# Editing a minibinder against an anti-sigma factor antagonist

The target is an anti-sigma factor antagonist from Acidobacteriota, possibly a single domain of the protein, and the binder is a helical miniprotein of 73 residues.

Target sequence: MLLTIHPKEVQDVVVLELSGKIVAGQEADSVRSQIRDLLATGHKKIFLNMREVTRVDSTGIGMLVESAIFTAKQGGHLKLVNVPRLVQSILLTHRLLQAFEIYPSEEEALASLAKKAAEPAA

Starting binder: SPAEEMMRRLEEIHRRYEEEGPSLESVDKAFRQLQRLLKKYPPAITDEAIKFYAEIVKVLARDLEEVLEELAQ

The two are predicted to dock like this:
């Protein structure tokens, strides 16, 4: 498998540290499955740390979009963190930046949750 | 219903894209239509609509890569 997923907990957030390629096959399937498992067990705040992601193909892009929309539907937060310049360019070219909450660091993503927690959910 | 309208709009975007065929312009147009549609319909859309949306994104992303490779030749 061309992708390693290392989960860690920071406060009430699960951070999935992704390393390698988010491509068609077990790679994309494993990311989707871990996100769905986290949501199913009540973990509603999920960061994907993409600092060591080297490639995302069309299947990976579709999986990320699906997961972002699904997480939002479940009342959760899926945030992309440390997105490499190449991956950011792919998302921009496909007009997908608005589909994702993207932050340059885990610290900034955590700060965004503190700000939203001060506003009541509608 | 918003869910039925979302599905109908997705089907129309997909159909029109297939009629036009892949190009930089047609891929860009389809992505813009998807983006606007997602902003109209909140996260309460059905799992079926989410899956169809994601499948269209996958097709557009694949076709864009192929178009860009041809232009680079």
């Amino acid at each position: 498998m061309l992708l390693t997923i290392h989960p860690k907990e920071v406060q009430d957030v699960v951070v999935l540290e992704l390393s390698g390629k988010i491509v068609a096959g077990q790679e994309a399937d494993s990311v989707r499955s871990q996100i769905r498992d986290l949501l199913a067990t009540g973990h509603k705040k999920i960061f994907l740390n993409m600092r060591e992601v080297t490639r995302v193909d069309s299947t990976g892009i579709g999986m990320l979009v699906e997961s972002a929309i699904f997480t939002a539907k479940q009342g959760g937060h899926l945030k992309l963190v440390n997105v490499p310049r190449l991956v950011q360019s792919i998302l921009l070219t496909h007009r997908l930046l608005q589909a994702f909450e993207i932050y340059p660091s885990e610290e900034e993503a955590l700060a965004s949750l503190a700000k939203k927690a001060a506003e009541p959910a509608a | 219903s918003p869910a039925e309208e979302m599905m109908r709009r997705l089907e129309e975007i997909h159909r029109r894209y297939e009629e036009e065929g892949p190009s930089l312009e047609s891929v860009d147009k389809a992505f813009r239509q998807l983006q606007r549609l997602l902003k109209k319909y909140p996260p309460a859309i059905t799992d079926e609509a989410i899956k169809f949306y994601a499948e269209i994104v996958k097709v557009l992303a694949r076709d864009l890569e192929e178009v860009l490779e041809e232009l680079a030749q």

All structures and binding effects described here come from computation rather than experiment.

The binder meets the target with helices 2 and 3 and the loop between them. On helix 2, D28 forms a salt bridge with target R95, F31 lies against H94, R95 and L96, and L38 touches I69. Helix 3 follows a target helix running from S58 to K73. Binder D47 pairs with K73 at one end, I50, Y53, A54 and V57 cover V65, E66 and I69 in the middle, and K58 and A61 meet S58 at the other end.

Each design makes one edit to the current lead, the best design so far, and is compared with it.

## R32L

R32L is expected to enhance affinity. On helix 2, binder R32 rests against target R95, bringing two positive charges together. Leucine keeps the contact without the charge, which probably relieves repulsion. This design becomes the current lead.

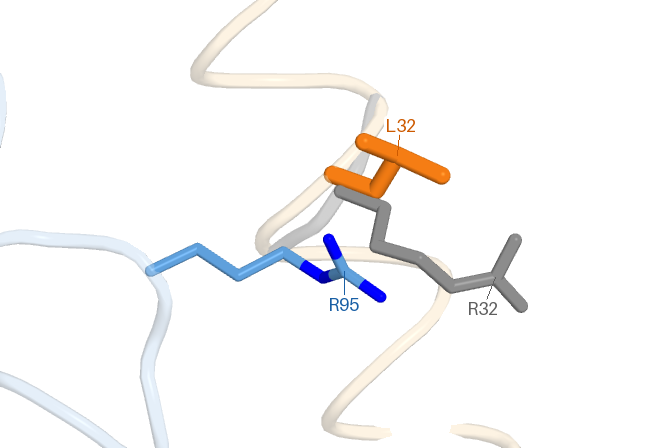
R32L beside target R95, with the old side chain in gray, the new one in orange and target residues in blue. Dashes in these pictures mark polar contacts in a single prediction; the discussion ignores those that don't recur across predictions.

## K39E

Predicted affinity hardly moves with K39E. Both lysine and glutamate at this helix 2 position only graze target Q98, so reversing the charge seems to matter little. K39 stays.

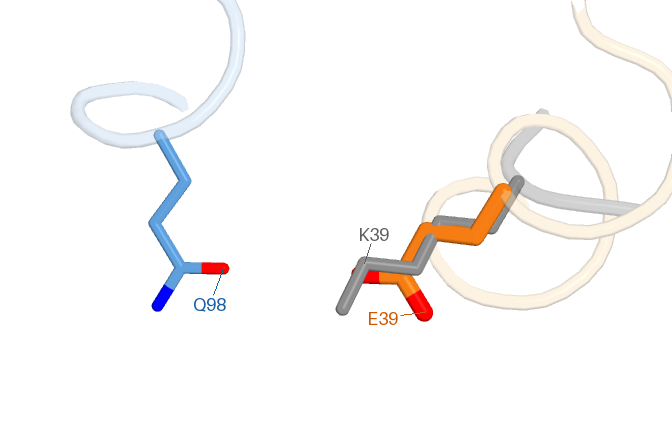
K39E near target Q98.

## E70A

E70A is expected to leave affinity about where it is. Neither side chain at this site, late in helix 3, holds a lasting contact with the target. The edit is not kept.

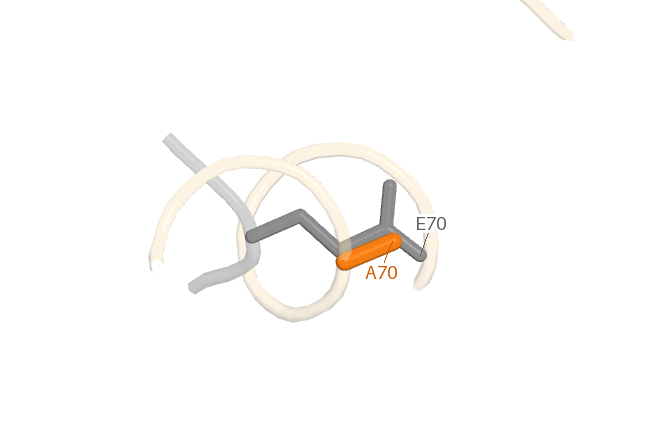
E70A, with no target residue near enough to show.

## I50L

I50L is expected to reduce affinity sharply. From helix 3, binder I50 nestles against target E66, I69 and F70; with leucine, the binder cannot be placed reliably on the target. The two residues are isomers, but leucine branches one carbon farther from the backbone, so this site probably selects for shape as well as hydrophobicity. I50 is retained.

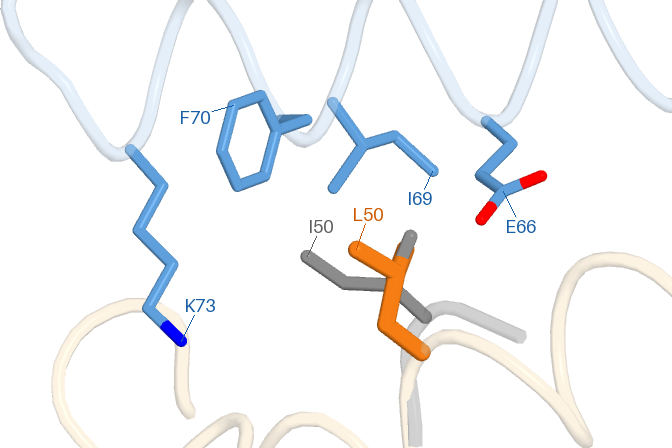
I50L with target E66, I69, F70 and K73.

## F31Y

A gain in affinity is expected from F31Y. In the current lead, F31 on helix 2 touches target H94 and L96, while tyrosine touches both and R95 too. It keeps the aromatic ring and adds a hydroxyl, plausibly a good match for a patch that mixes polar and nonpolar groups. Y31 joins L32 in the current lead.

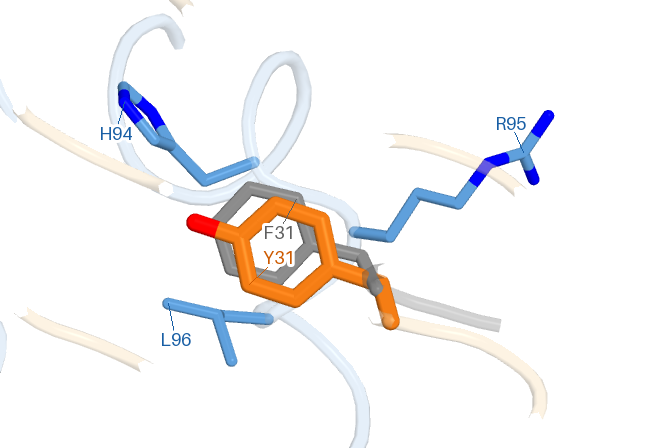
F31Y against target H94, R95 and L96.

## L38W

With L38W, the expectation is a large reduction in affinity. Leucine and tryptophan both reach target I69 from helix 2, so the contacts alone do not explain the loss. The bulky indole may be hard to accommodate here. L38 stays.

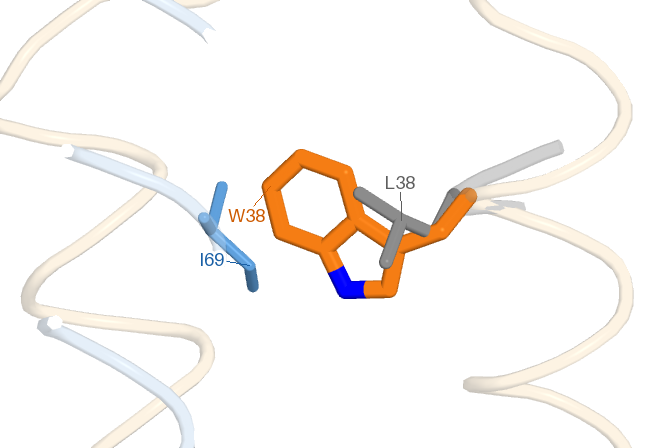
L38W next to target I69.

## D47L

D47L is expected to reduce affinity. Near the start of helix 3, binder D47 forms a salt bridge with target K73, whereas leucine leans on target F70. That hydrophobic contact apparently fails to repay the lost charge pair, and the edit is dropped.

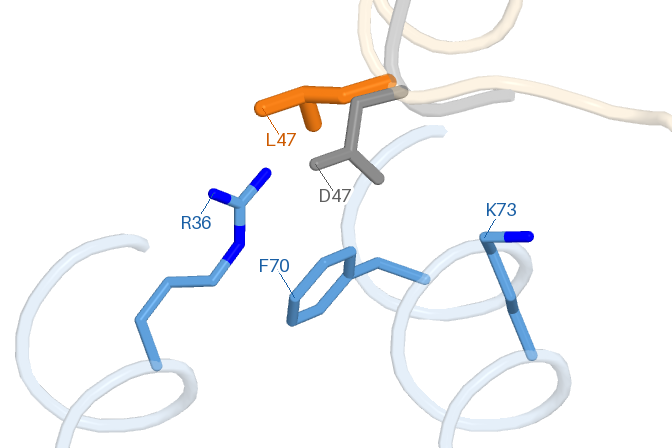
D47L with target R36, F70 and K73.

## R62N

No real change in affinity is expected from R62N. Arginine and asparagine each just brush target S58 from helix 3, leaving little to gain or lose. The current lead keeps R62.

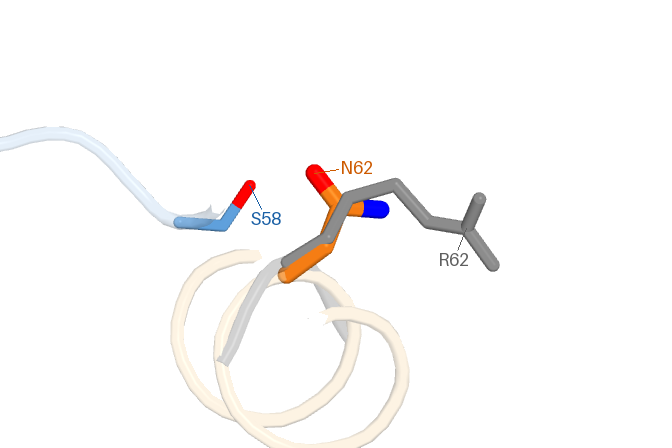
R62N near target S58.

## D28E

D28E is expected to reduce affinity substantially. Aspartate on helix 2 lies against target R95 and forms a salt bridge with it, and glutamate does both as well. The contacts therefore offer no explanation, though the extra methylene might strain the pairing or make it costlier to hold still. D28 remains.

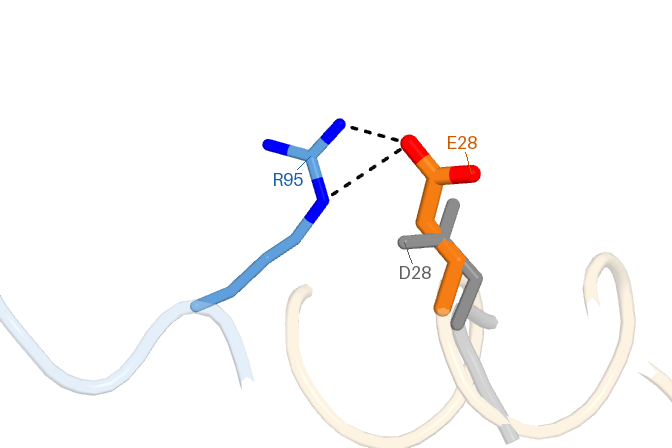
D28E facing target R95.

## Q35E

Affinity is expected to hold roughly steady with Q35E. In the current lead, Q35 on helix 2 hydrogen-bonds to the backbone of target R95. Glutamate gives up that bond and only skims Q98, while binder Y31 gains a hydrogen bond to target H94. The changes may offset each other, and Q35 stays.

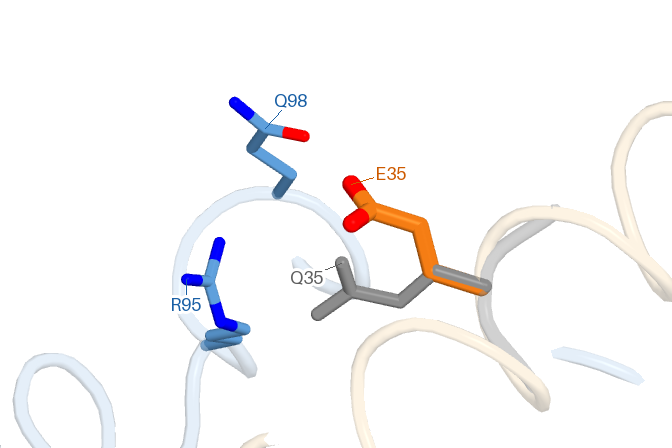
Q35E with target R95 and Q98.

## P43Q

P43Q is expected to have little effect on affinity. Proline in the binder's loop touches target A72 and K73, and glutamine makes no persistent contact. This suggests that the proline's contacts contribute little. The edit is not adopted.

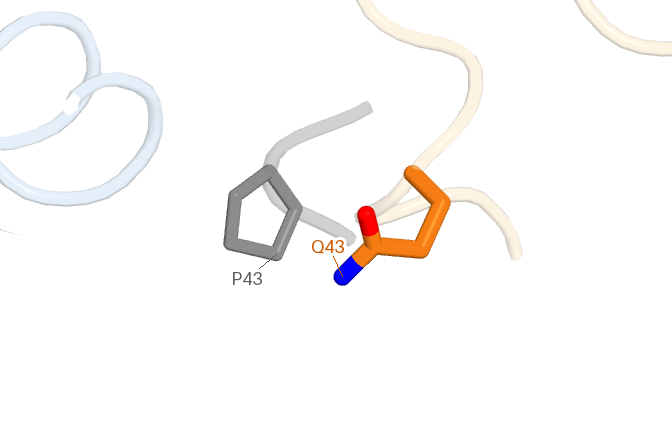
P43Q, with the old binder laid onto the new pose and no target residue close enough to draw.

## Y53F

Y53F is expected to reduce affinity. Either ring sits on target V65 and I69 from helix 3, and no hydrogen bond from the tyrosine to the target is apparent. Its hydroxyl seems to help in a way these contacts do not reveal, so Y53 is kept.

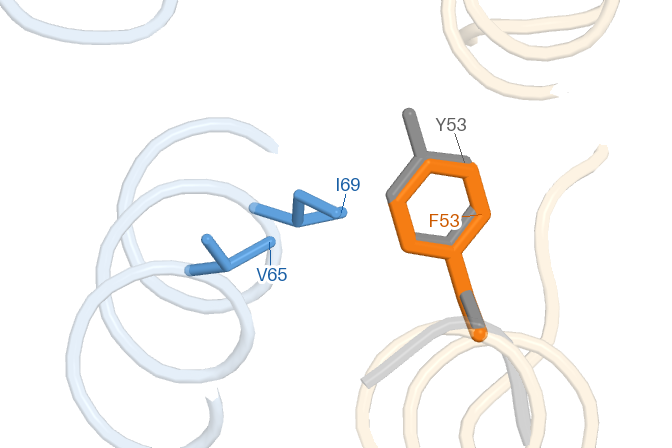
Y53F over target V65 and I69.

## P42F

P42F is expected to enhance affinity greatly. At the end of helix 2, proline has no stable contact with the target. Phenylalanine reaches target I69, A72 and K73, and binder I45 gains a side-chain contact with K73. The likely benefit is burial of more nonpolar surface, including the hydrocarbon stem of the lysine. The current lead now carries Y31, L32 and F42.

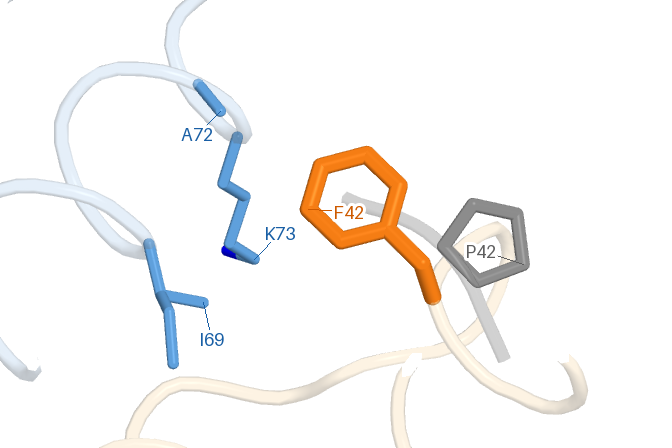
P42F against target I69, A72 and K73.

## D47E

A steep reduction in affinity is expected for D47E. The salt bridge from binder D47 to target K73 gives way to a complex with no dependable predicted arrangement, even though the charge is preserved. Taken with D47L, this suggests that the position needs both a negative charge and a short reach. D47 stays.

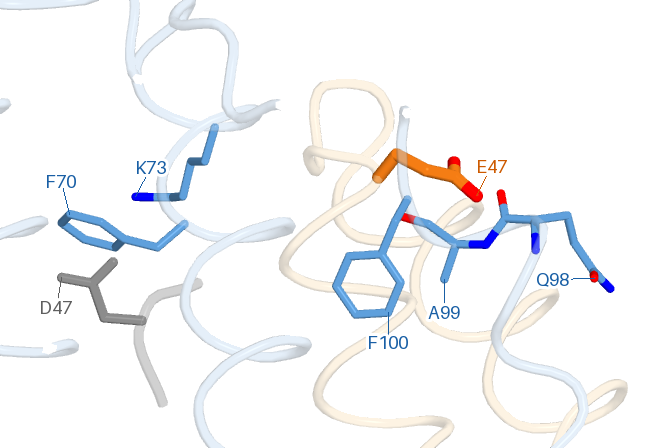
D47E laid onto the earlier design's pose, with target F70, K73, Q98, A99 and F100.

## E65M

Expected affinity is about the same after E65M. On helix 3, glutamate only glances off target V56 and S58, while methionine settles against D57 and H94. The new contacts bring no evident benefit, perhaps because these partners are polar. E65 is retained.

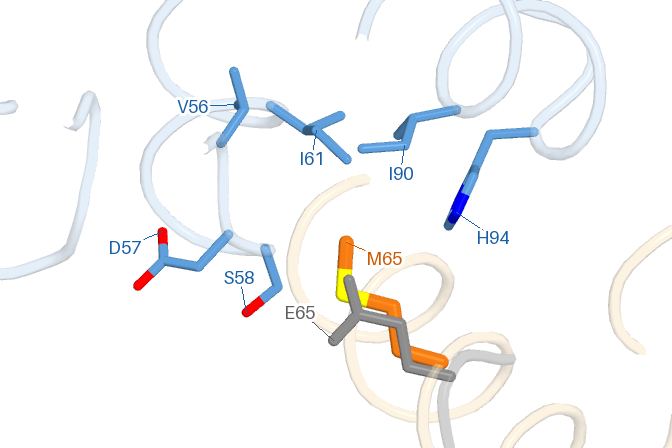
E65M among target V56, D57, S58, I61, I90 and H94.

## K58T

K58T is expected to make little difference to affinity. Binder K58 on helix 3 lies along target S58 and T59, and the shorter threonine reaches only S58. Neither the charge nor the T59 contact appears essential. The current lead is unchanged.

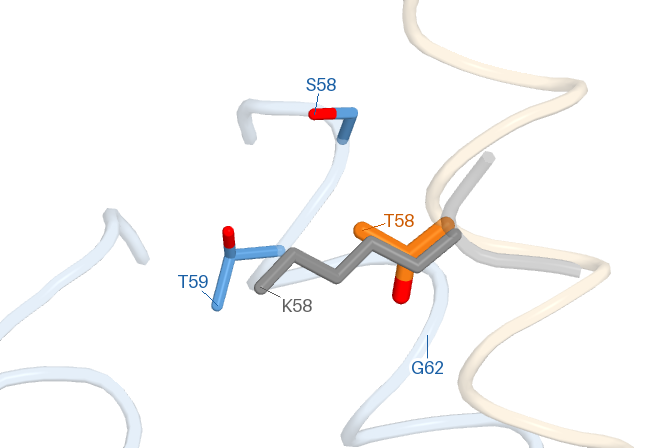
K58T with target S58, T59 and G62.

## F42M

With F42M, affinity is expected to stay level. Methionine covers the same target residues as phenylalanine: I69, A72 and K73. A sizeable nonpolar side chain thus seems sufficient, with or without a ring. F42 stays.

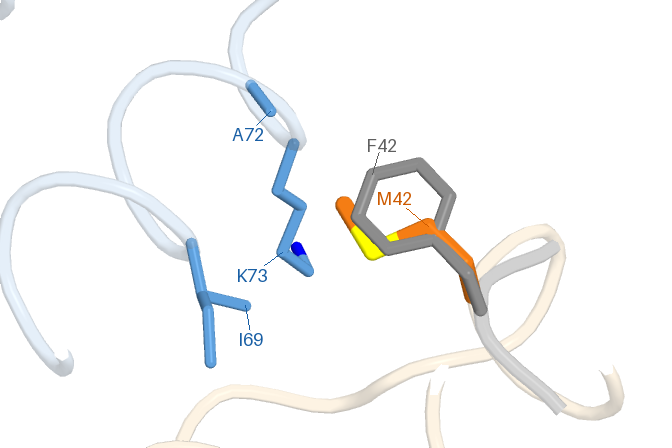
F42M against target I69, A72 and K73.

## A61Y

A61Y is expected to reduce affinity severely. The alanine methyl on helix 3 fits against target S58 and I61, and with tyrosine no trustworthy binding pose emerges. The two proteins probably approach too closely here to admit a ring. A61 is kept.

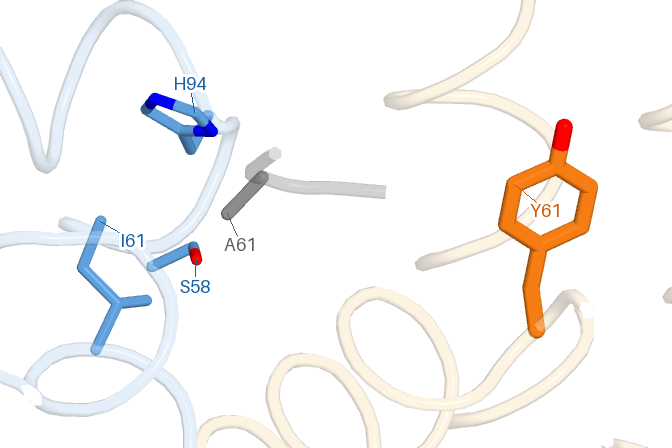
A61Y laid onto the earlier design's pose, with target S58, I61 and H94.

## F42Y

Reduced affinity is expected from F42Y. Tyrosine hydrogen-bonds to the backbone of target A72 and K73 and still touches A72, but it loses phenylalanine's packing against I69 and K73. Binder I45 also slips off K73. Since methionine preserves the coverage and the predicted affinity, nonpolar packing seems worth more here than these hydrogen bonds. F42 remains.

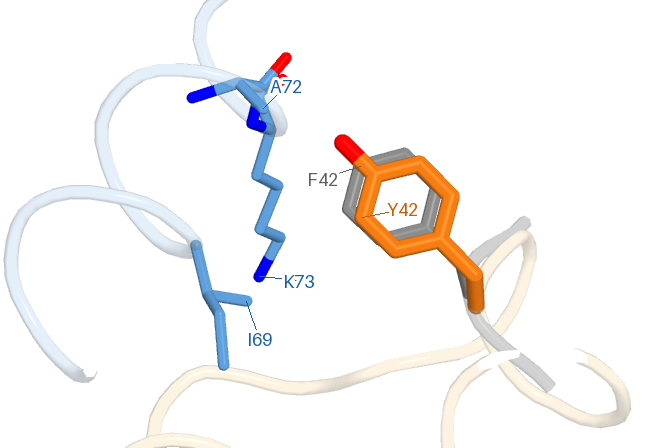
F42Y with target I69, A72 and K73.

## The resulting design

The best design overall combines F31Y+R32L+P42F. It is expected to enhance affinity greatly over the starting binder, and its interface is predicted with confidence.

Final binder: SPAEEMMRRLEEIHRRYEEEGPSLESVDKAYLQLQRLLKKYFPAITDEAIKFYAEIVKVLARDLEEVLEELAQ

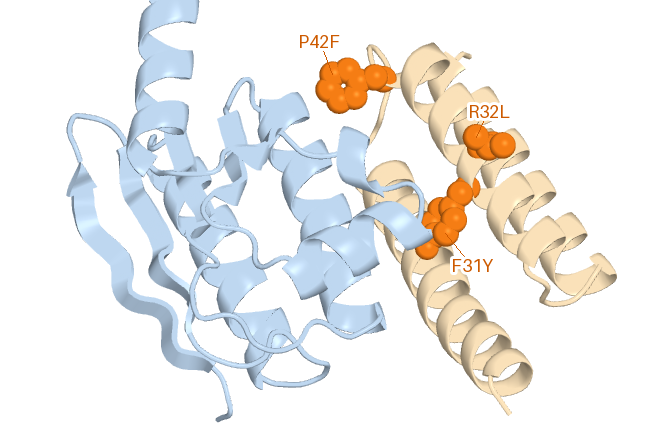
The whole final complex, with the target in pale blue, the binder in pale orange and the side chains that differ from the start as orange spheres.

## What this target wants from a binder

Around target H94, R95 and L96, the predictions favor a short acid at binder position 28, tyrosine at 31 and leucine rather than arginine at 32. In the final model, D28 pairs with R95, L32 rests against it, and Y31 touches all three residues while hydrogen-bonding to H94.

Along the target helix bearing V65, I69 and K73, they favor closely fitted side chains: leucine at binder position 38, isoleucine at 50, tyrosine at 53, and phenylalanine or methionine at 42. Aspartate at 47 supplies the partner for target K73, and a small alanine at 61 suits the approach to target S58 and I61. Binder A54, V57 and L64 also line the interface, but their preferences are untested.

The predictions disfavor a positive charge beside target R95, large rings at binder positions 38 and 61, and a hydroxyl on the ring at 42. They also warn against assuming that similar residues are interchangeable, since lengthening either aspartate, rebranching I50 or removing the hydroxyl of Y53 each lowers predicted affinity. Binder positions 35, 39, 43, 58, 62, 65 and 70 tolerate the edits tried, with no clear gain.